Researcher: What does the binder cover on the target's surface?

Modeller: A patch built mostly from helices, with one short strand and a few loops at its edge. It mixes greasy side chains with polar and positively charged ones. The target is the molecular chaperone TorD from Sutterella sp. AM11-39, possibly one domain of it. The binder is a nanobody. Both the complexes and the binding outcomes discussed here come from computation: models generated the interfaces and scoring them gave the predictions, so nothing was measured.

Researcher: Which sequences do we start from?

Modeller: Residues are numbered sequentially along each chain, not by an antibody scheme.

Target: MKQAYMDVVMKDRDAWNFHERAAKGADMIADWLADGAGEDKEETAAADFARAFLGAGVVNQVAAYPFESVYTSPTRLVMQDAYEAVRQLYHKYGFVKSEDCDLHEDHIALEIQFLAHLSGRAAKLFEEGKEAEACDVLRLQKTFIETHIENWVSRFCDDIRACPVSPFYKGWSYILEGFVFTLKGAIEDMLQECPS

Starting nanobody: QVQLQESGGGLVQAGGSLRLSCAASGRTLSGYEMGWYRQAPGKERELVATILGNIMGFYADSVRGRFTIARDNAKNTVYLQMNSLNPEDTAVYYCNAGKLPGPLRRGEDYWGQGTQVTVSS

The two are predicted to dock like this:
């Protein structure tokens, strides 16, 4: 795990006060990073990542596999109906995985990246005075949150918090929940000013 | 402050290929959404492709399947590989680096000066 990734909360601690769950998660990360002298936090976080998200070394314990299809399919396997739905949605809207990316399309990282891009696209469309198009992007963003994030993210975050790992990823699980809630609320507020 | 310099433009026959490069100086590109935009004479500037991190690229319908955006953070450079070019791709291509505002930080938006791409029939 890169040091810059470990430090992001400490750089801008107050930036995470946008929601009470995000603030809670930021406090957990900050407290953990400040605790203990001589511990290799980067090495611990790397081991925790493998344990929590890849299932490494997990015996009779929870792992939090970071795919929508694991949480939404009857077989709890990757590359099921949610994977196909998200893949088709990315294709429809011109989003393509990089050739270097080995993550399946319904991985939380890709779904969050899609949301981030849609936010940027809407912002530029508003800046260009293309209000109707920007509003269509916001509607897509809201629908994606409702149908592809909210349907599983709470269960995913619960699994992270149940993992036998240090507070680092548990803190991020609270930040993720706060982020999703806040982003959706902001989109809904902006949409109230959009024509139907 | 970020300075962006495009290169790789030029004249190419229809069906040909070009690779545009955008080198950044002043700051590293990590954390920025990088993009290529184009503007043909008498038309509005339009989005061609963007990328955030190295995971996903977004492409306008008119270029999907023909163009590929990629970034090399070690060289602080973003690329646009343009294949199967047609005369409608003729435009000035601009590199963009953007970062959305956060709760305690302002947004950032930087543009290059552009590079001409001309596709002859």
């Amino acid at each position: 795990m890169k040091q810059a990734y470990m430090d992001v909360v400490m750089k801008d601690r107050d930036a995470w006060n946008f929601h009470e769950r995000a603030a809670k998660g930021a406090d957990m990360i900050a407290d953990w990073l400040a605790d203990g002298a001589g511990e290799d936090k980067e090495e611990t976080a790397a081991a925790d990542f493998a344990r929590a998200f890849l299932g490494a070394g997990v015996v009779n314990q929870v792992a939090a596999y970071p795919f929508e299809s694991v949480y939404t399919s009857p077989t709890r396997l990757v590359m099921q109906d949610a994977y196909e739905a998200v893949r088709q949605l990315y294709h429809k809207y011109g989003f393509v995985k990089s050739e270097d990316c080995d993550l399946h399309e319904d991985h939380i990282a890709l779904e969050i990246q899609f949301l981030a891009h849609l936010s940027g696209r809407a912002a530029k469309l508003f800046e260009e005075g293309k209000e109707a198009e920007a509003c269509d992007v916001l509607r897509l963003q809201k629908t994606f949150i409702e149908t592809h994030i909210e349907n599983w993210v709470s269960r995913f975050c619960d699994d992270i918090r149940a993992c036998p790992v240090s507070p680092f990823y548990k803190g991020w699980s609270y930040i993720l929940e706060g982020f999703v809630f806040t982003l959706k609320g902001a989109i809904e507020d902006m949409l109230q000013e959009c024509p139907s | 402050q970020v300075q962006l310099q495009e290169s790789g433009g030029g004249l190419v026959q229809a069906g040909g290929s070009l690779r545009l490069s955008c080198a950044a100086s002043g700051r590293t590109l990590s954390g920025y959404e990088m993009g290529w935009y184009r503007q043909a004479p008498g038309k509005e500037r339009e989005l061609v492709a963007t990328i955030l991190g190295n995971i996903m690229g977004f492409y306008a319908d008119s270029v999907r399947g023909r163009f590929t955006i990629a970034r090399d953070n070690a060289k602080n450079t973003v690329y646009l590989q343009m294949n199967s070019l047609n005369p409608e791709d003729t435009a000035v291509y601009y590199c963009n680096a953007g970062k959305l505002p956060g709760p305690l930080r302002r947004g950032e938006d930087y543009w290059g000066q552009g590079t001409q791409v001309t596709v002859s029939s």

The nanobody's CDR2 runs beside the target's strand, Phe95 to Lys97, largely through backbone hydrogen bonds. Its CDR3 lies over target helices around Lys124 and near Phe18. From CDR1, Glu33 hydrogen-bonds to target His117.

Researcher: Take Gly98→Gln in CDR3. Gly98 has no steady contact with the target. If this mutation were the only difference from the starting design, would binding remain the same?

Modeller: No, it is predicted to increase, so Gln98 is carried forward. Gln98 hydrogen-bonds to target Lys124, although binder Phe58 loses its packing on Phe95. Probably the gain comes from a polar side chain where glycine offered none.

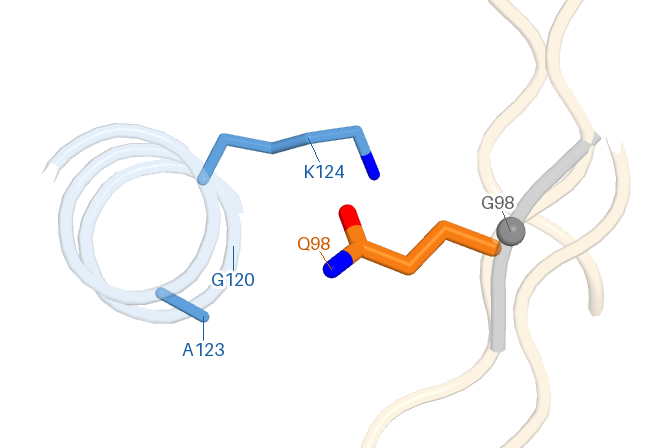
Gly98→Gln in close-up, with the old side chain gray, the new one orange and target residues Gly120, Ala123 and Lys124 blue. Throughout, dashed lines are the polar contacts of just the one model drawn; the text goes by what most predictions agree on, which may be fewer bonds.

Researcher: Next is Gly102→Phe, also in CDR3, where the glycine again touches nothing steadily. Were the binder to carry it, how would it fare against the running best?

Modeller: Likely far better, by the predictions, and Phe102 joins Gln98 in the running best. The new ring packs on target Phe18 and Phe179. Binder Phe58 regains Phe95, and Glu33 now packs on His117. A large aromatic side chain plausibly suits this greasy spot.

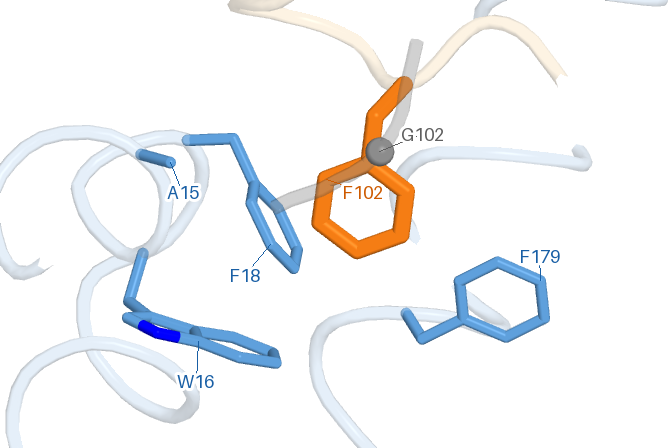
Gly102→Phe in close-up, with target residues Ala15, Trp16, Phe18 and Phe179.

Researcher: I need a binder at least as good as the running best. Does the Thr28→Asp mutant clear that bar? Thr28, in CDR1, has no steady target contact.

Modeller: Yes, it is predicted to match it, but not to improve on it, so Thr28 stays. Asp28 finds no steady contact either, which may be why the added charge counts for little. Arg64 of the binder does lose its packing on target Gly94.

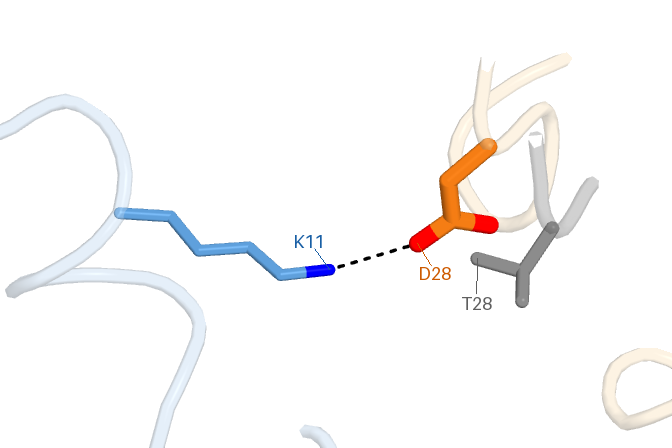
Thr28→Asp in close-up, with target residue Lys11.

Researcher: Now a double mutant, Gly57→Phe in CDR2 with Leu100→Tyr in CDR3. Gly57 pairs backbone to backbone with target Val96, and Leu100 packs on Ala116. Does the pair reduce the binder's affinity?

Modeller: Yes, predicted affinity decreases, and neither mutation is kept. Phe57 keeps the backbone pairing and packs on Val96, Lys97 and Ser98, while Tyr100 moves to Ser119 and Gly120. Yet Asn54 and Ile55 each lose a backbone hydrogen bond to Ser98. The added bulk may disturb that edge, but the two mutations can't be separated.

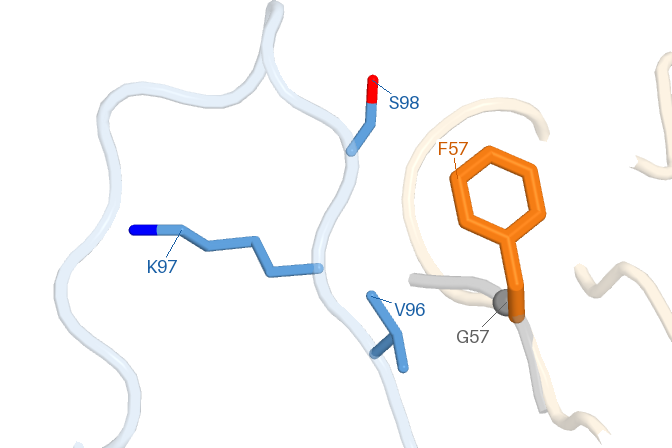
Gly57→Phe in close-up, with target residues Val96, Lys97 and Ser98.

Researcher: Consider Phe58→Ile in CDR2 together with Asp109→Ser in CDR3. Phe58 packs on target Tyr93, Gly94, Phe95, His117 and Arg121; Asp109 forms a salt bridge with Lys124, though it sits near the like-charged Glu127. A colleague thinks this mutant binds more poorly than the running best. Is that true?

Modeller: The predictions side with your colleague: weaker binding, so Phe58 and Asp109 stay. Ile58 loses Tyr93 and Arg121, and Ser109 only grazes Lys124 and Glu127. A smaller side chain and a lost charge could each contribute; their shares are unknown.

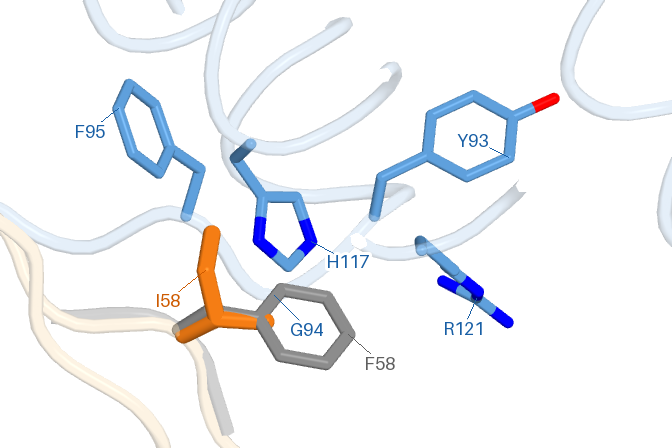
Phe58→Ile in close-up, with target residues Tyr93, Gly94, Phe95, His117 and Arg121.

Researcher: How does the Met56→Phe, Phe58→Met mutant stack up against the running best? Met56 packs on target Tyr90, Phe95, Val96, Lys97 and Leu110, and Phe58 has the contacts just described.

Modeller: Behind it, by prediction, so both original residues remain. Phe56 actually gains neighbours, including Gln113, Phe114 and His117, but Met58 keeps only Phe95 and Arg121. The thinner contact at 58 may outweigh the gain at 56, though the paired change leaves that unproven.

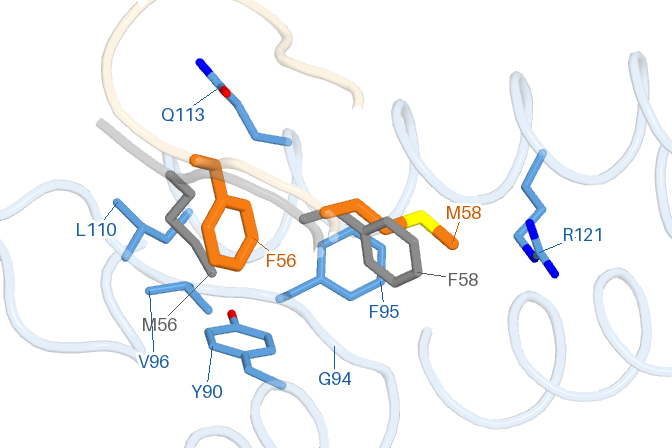
Met56→Phe and Phe58→Met in close-up, with target residues Tyr90, Gly94, Phe95, Val96, Leu110, Gln113 and Arg121.

Researcher: In CDR1, Glu33 hydrogen-bonds to target His117 and packs on it. If Glu33→Asp were the only difference from the running best, would binding remain the same?

Modeller: No, a large decrease is predicted, and Glu33 stays. The model no longer settles on a dependable placement for the binder, so Asp33's contacts can't be read. Asp keeps the charge but is shorter, so lost reach to His117 is a possible cause.

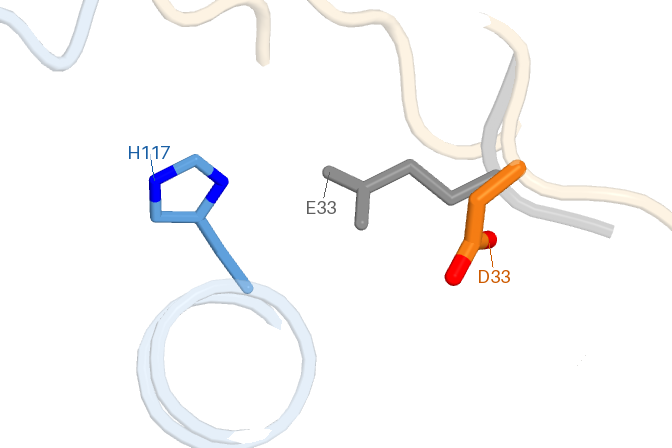
Glu33→Asp in close-up, with target residue His117.

Researcher: Then Gly53→Ser with Ile55→Leu, both in CDR2. Gly53 has no steady contact. Ile55 makes backbone hydrogen bonds to target Ser98 and packs on Cys101, Leu110 and Gln113. Were the binder to carry both, how would it fare?

Modeller: Likely better than the running best, according to the predictions, so Ser53 and Leu55 are carried forward. Ser53 hydrogen-bonds to Gln113. Leu55 keeps the Ser98 bonds and packs on Cys101, Leu103 and Leu110. A new polar contact beside a retained greasy one may explain the gain, but no mutant tests either alone.

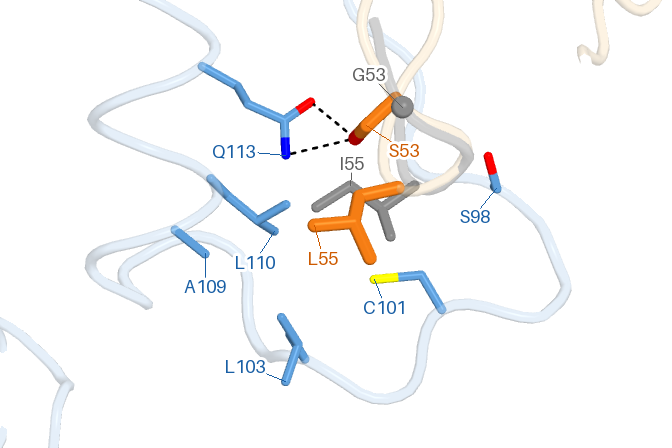
Gly53→Ser and Ile55→Leu in close-up, with target residues Ser98, Cys101, Leu103, Ala109, Leu110 and Gln113.

Researcher: Does Thr50→Gln, in CDR2, give a binder at least as good as the running best? Thr50 makes only marginal contact with target His117.

Modeller: It is predicted to match it, without surpassing it, so Thr50 stays. Gln50 reaches Arg121 as well as His117, but both contacts are slight. The longer polar side chain probably adds too little to matter.

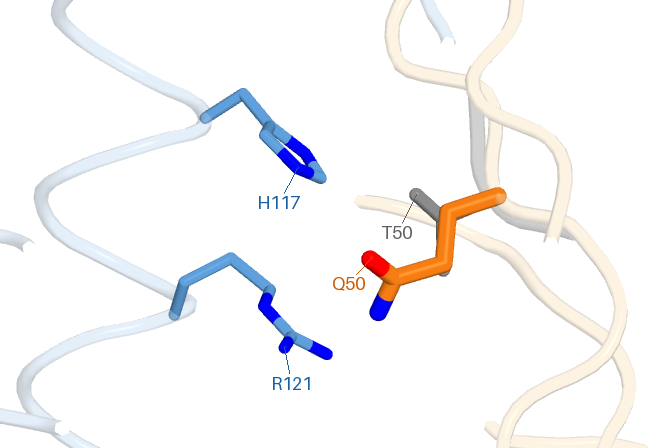
Thr50→Gln in close-up, with target residues His117 and Arg121.

Researcher: Does Tyr59→Phe reduce affinity for the target? Tyr59, at the end of CDR2, pairs backbone to backbone with Gly94 and packs on Val96.

Modeller: No, predicted affinity seems steady, and Tyr59 is retained. Phe59 preserves both contacts, which suggests that the hydroxyl it lacks contributes little here.

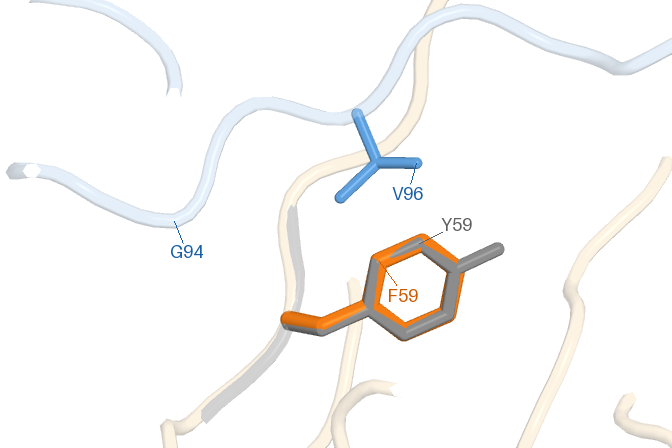
Tyr59→Phe in close-up, with target residues Gly94 and Val96.

Researcher: Back to position 58, where Phe58 still packs on Tyr93, Gly94, Phe95, His117 and Arg121. My colleague expects Phe58→Asp to bind more poorly than the running best. What is your opinion?

Modeller: The predictions agree: binding is weaker, so Phe58 stays. Asp58 gains a salt bridge with target Arg121 and still packs on Phe95 and His117, but loses Tyr93 and Gly94. The new charge pairing apparently doesn't repay the lost aromatic packing.

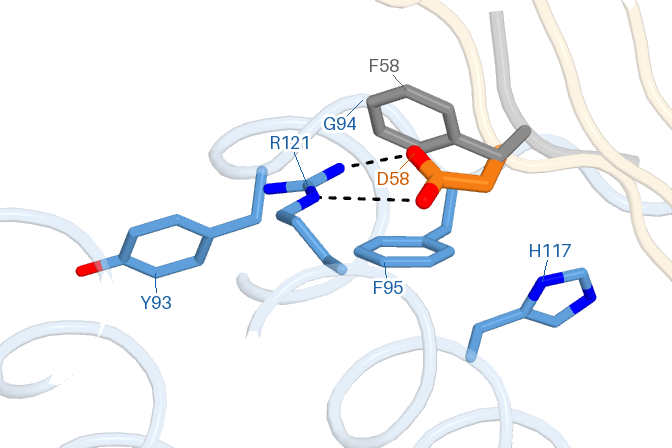
Phe58→Asp in close-up, with target residues Tyr93, Gly94, Phe95, His117 and Arg121.

Researcher: How does Gln98→Phe combined with Phe102→Gly compare with the running best? Gln98 now hydrogen-bonds to the backbone of target Gly120 and packs on Gly120 and Lys124; Phe102 packs on Phe179, Thr182 and Leu183.

Modeller: Behind it, by prediction, so Gln98 and Phe102 remain. Phe98 still packs on Gly120 and Lys124 but loses the hydrogen bond, while Gly102 has no steady contact. Losing the aromatic at 102 fits the earlier gain from adding it, although the share due to Phe98 is unknown.

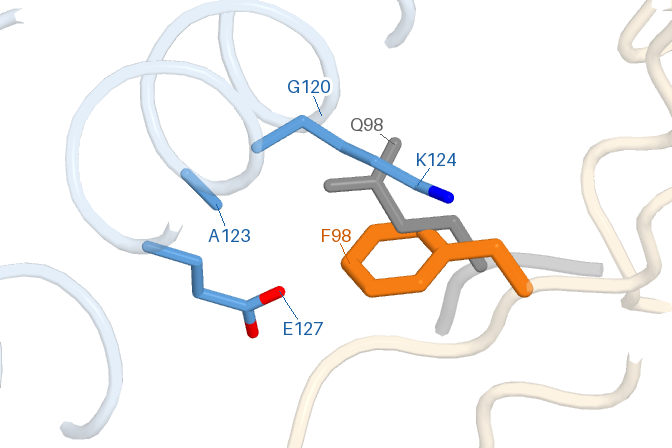
Gln98→Phe in close-up, with target residues Gly120, Ala123, Lys124 and Glu127.

Researcher: Suppose Phe58→Gln were the only difference from the running best, replacing that same broad aromatic packing. Would binding remain the same?

Modeller: Yes, roughly the same by prediction, and Phe58 stays. Gln58 hydrogen-bonds to the backbone of target Tyr93 and packs on Gly94 and Phe95. That polar contact may offset the packing lost with the ring.

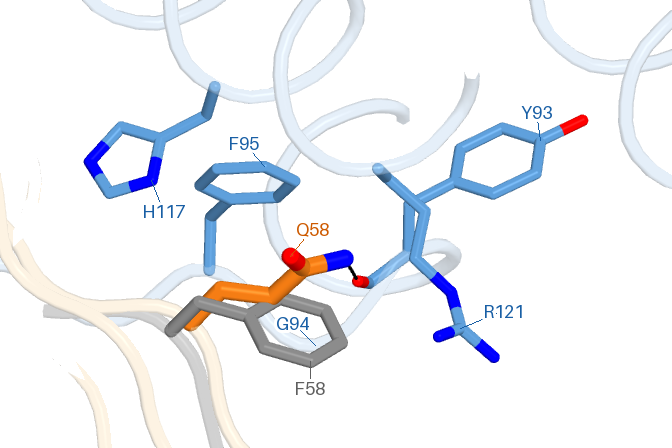
Phe58→Gln in close-up, with target residues Tyr93, Gly94, Phe95, His117 and Arg121.

Researcher: What about Glu33→Leu together with Phe58→Trp? Glu33 hydrogen-bonds to and packs on His117, and Phe58 has its usual five neighbours. How would a binder carrying both fare?

Modeller: Likely better than the running best, on the predictions, so Leu33 and Trp58 are carried forward. Leu33 still packs on His117 without the hydrogen bond. Trp58 hydrogen-bonds to the backbone of Tyr93 and packs on Gly94 and Phe95. Trp58 may help by joining aromatic bulk to a polar contact, but the pair can't be untangled.

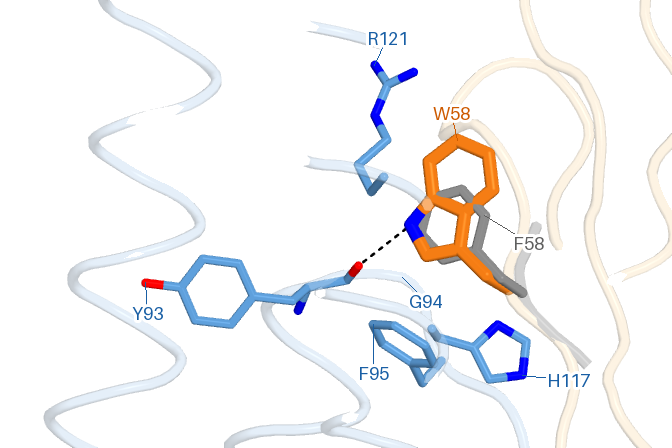
Phe58→Trp in close-up, with target residues Tyr93, Gly94, Phe95, His117 and Arg121.

Researcher: And Ser53→Thr, where Ser53 hydrogen-bonds to target Gln113? Does that mutant reach the running best?

Modeller: It is predicted to match it, no more, so Ser53 stays. Thr53 keeps the hydrogen bond and also packs on Gln113. The extra methyl group seems to add little.

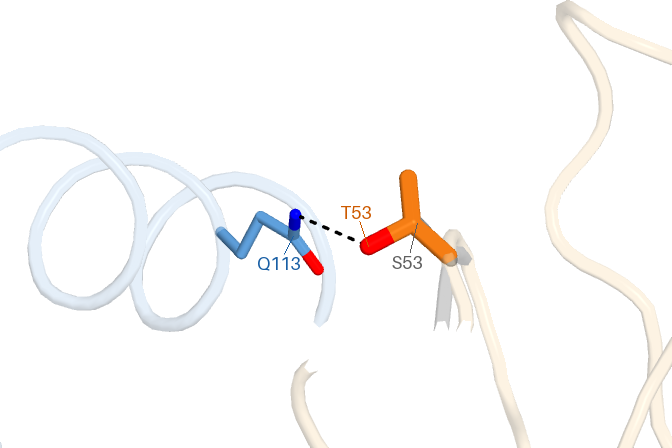
Ser53→Thr in close-up, with target residue Gln113.

Researcher: Which design is the overall best, then?

Modeller: The one carrying Leu33, Ser53, Leu55, Trp58, Gln98 and Phe102. It is predicted to bind far better than the starting design, and its modelled interface is confident.

Final nanobody: QVQLQESGGGLVQAGGSLRLSCAASGRTLSGYLMGWYRQAPGKERELVATILSNLMGWYADSVRGRFTIARDNAKNTVYLQMNSLNPEDTAVYYCNAQKLPFPLRRGEDYWGQGTQVTVSS

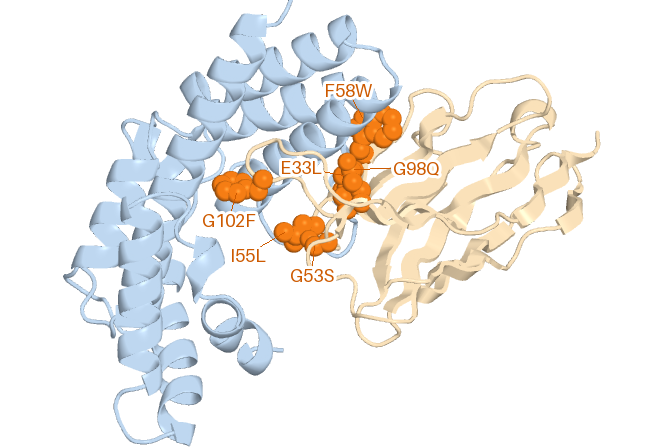
The whole final complex, with the target pale blue, the binder pale orange and the side chains that differ from the start shown as orange spheres.

Researcher: What does this target want from a binder?

Modeller: The predictions favor a CDR2 that keeps its backbone pairing along target residues 94 to 98, with a greasy side chain at 55 and a small hydroxyl-bearing one at 53 to meet Gln113. At 58 they favor a side chain that holds on to both Tyr93 and Gly94. Phe, Gln and Trp do so; Ile, Met and Asp lose one or both and fare worse, though only Gln and Asp were tested there alone.

In CDR3, they favor a large aromatic at 102, against the greasy surface around Phe18 and Phe179, and a polar Gln at 98, near Gly120 and Lys124. Keeping Asp109 opposite Lys124 looks prudent, though its loss was tested only alongside another mutation.

At 33, contact with His117 seems to matter more than charge: Asp is predicted to do great harm, while Leu is tolerated at least alongside Trp58. The predictions advise against glycine at 102, a lone acid at 58, and bulk at 57 combined with Tyr100. Positions 28, 50 and 59 appear forgiving of the single mutations tried.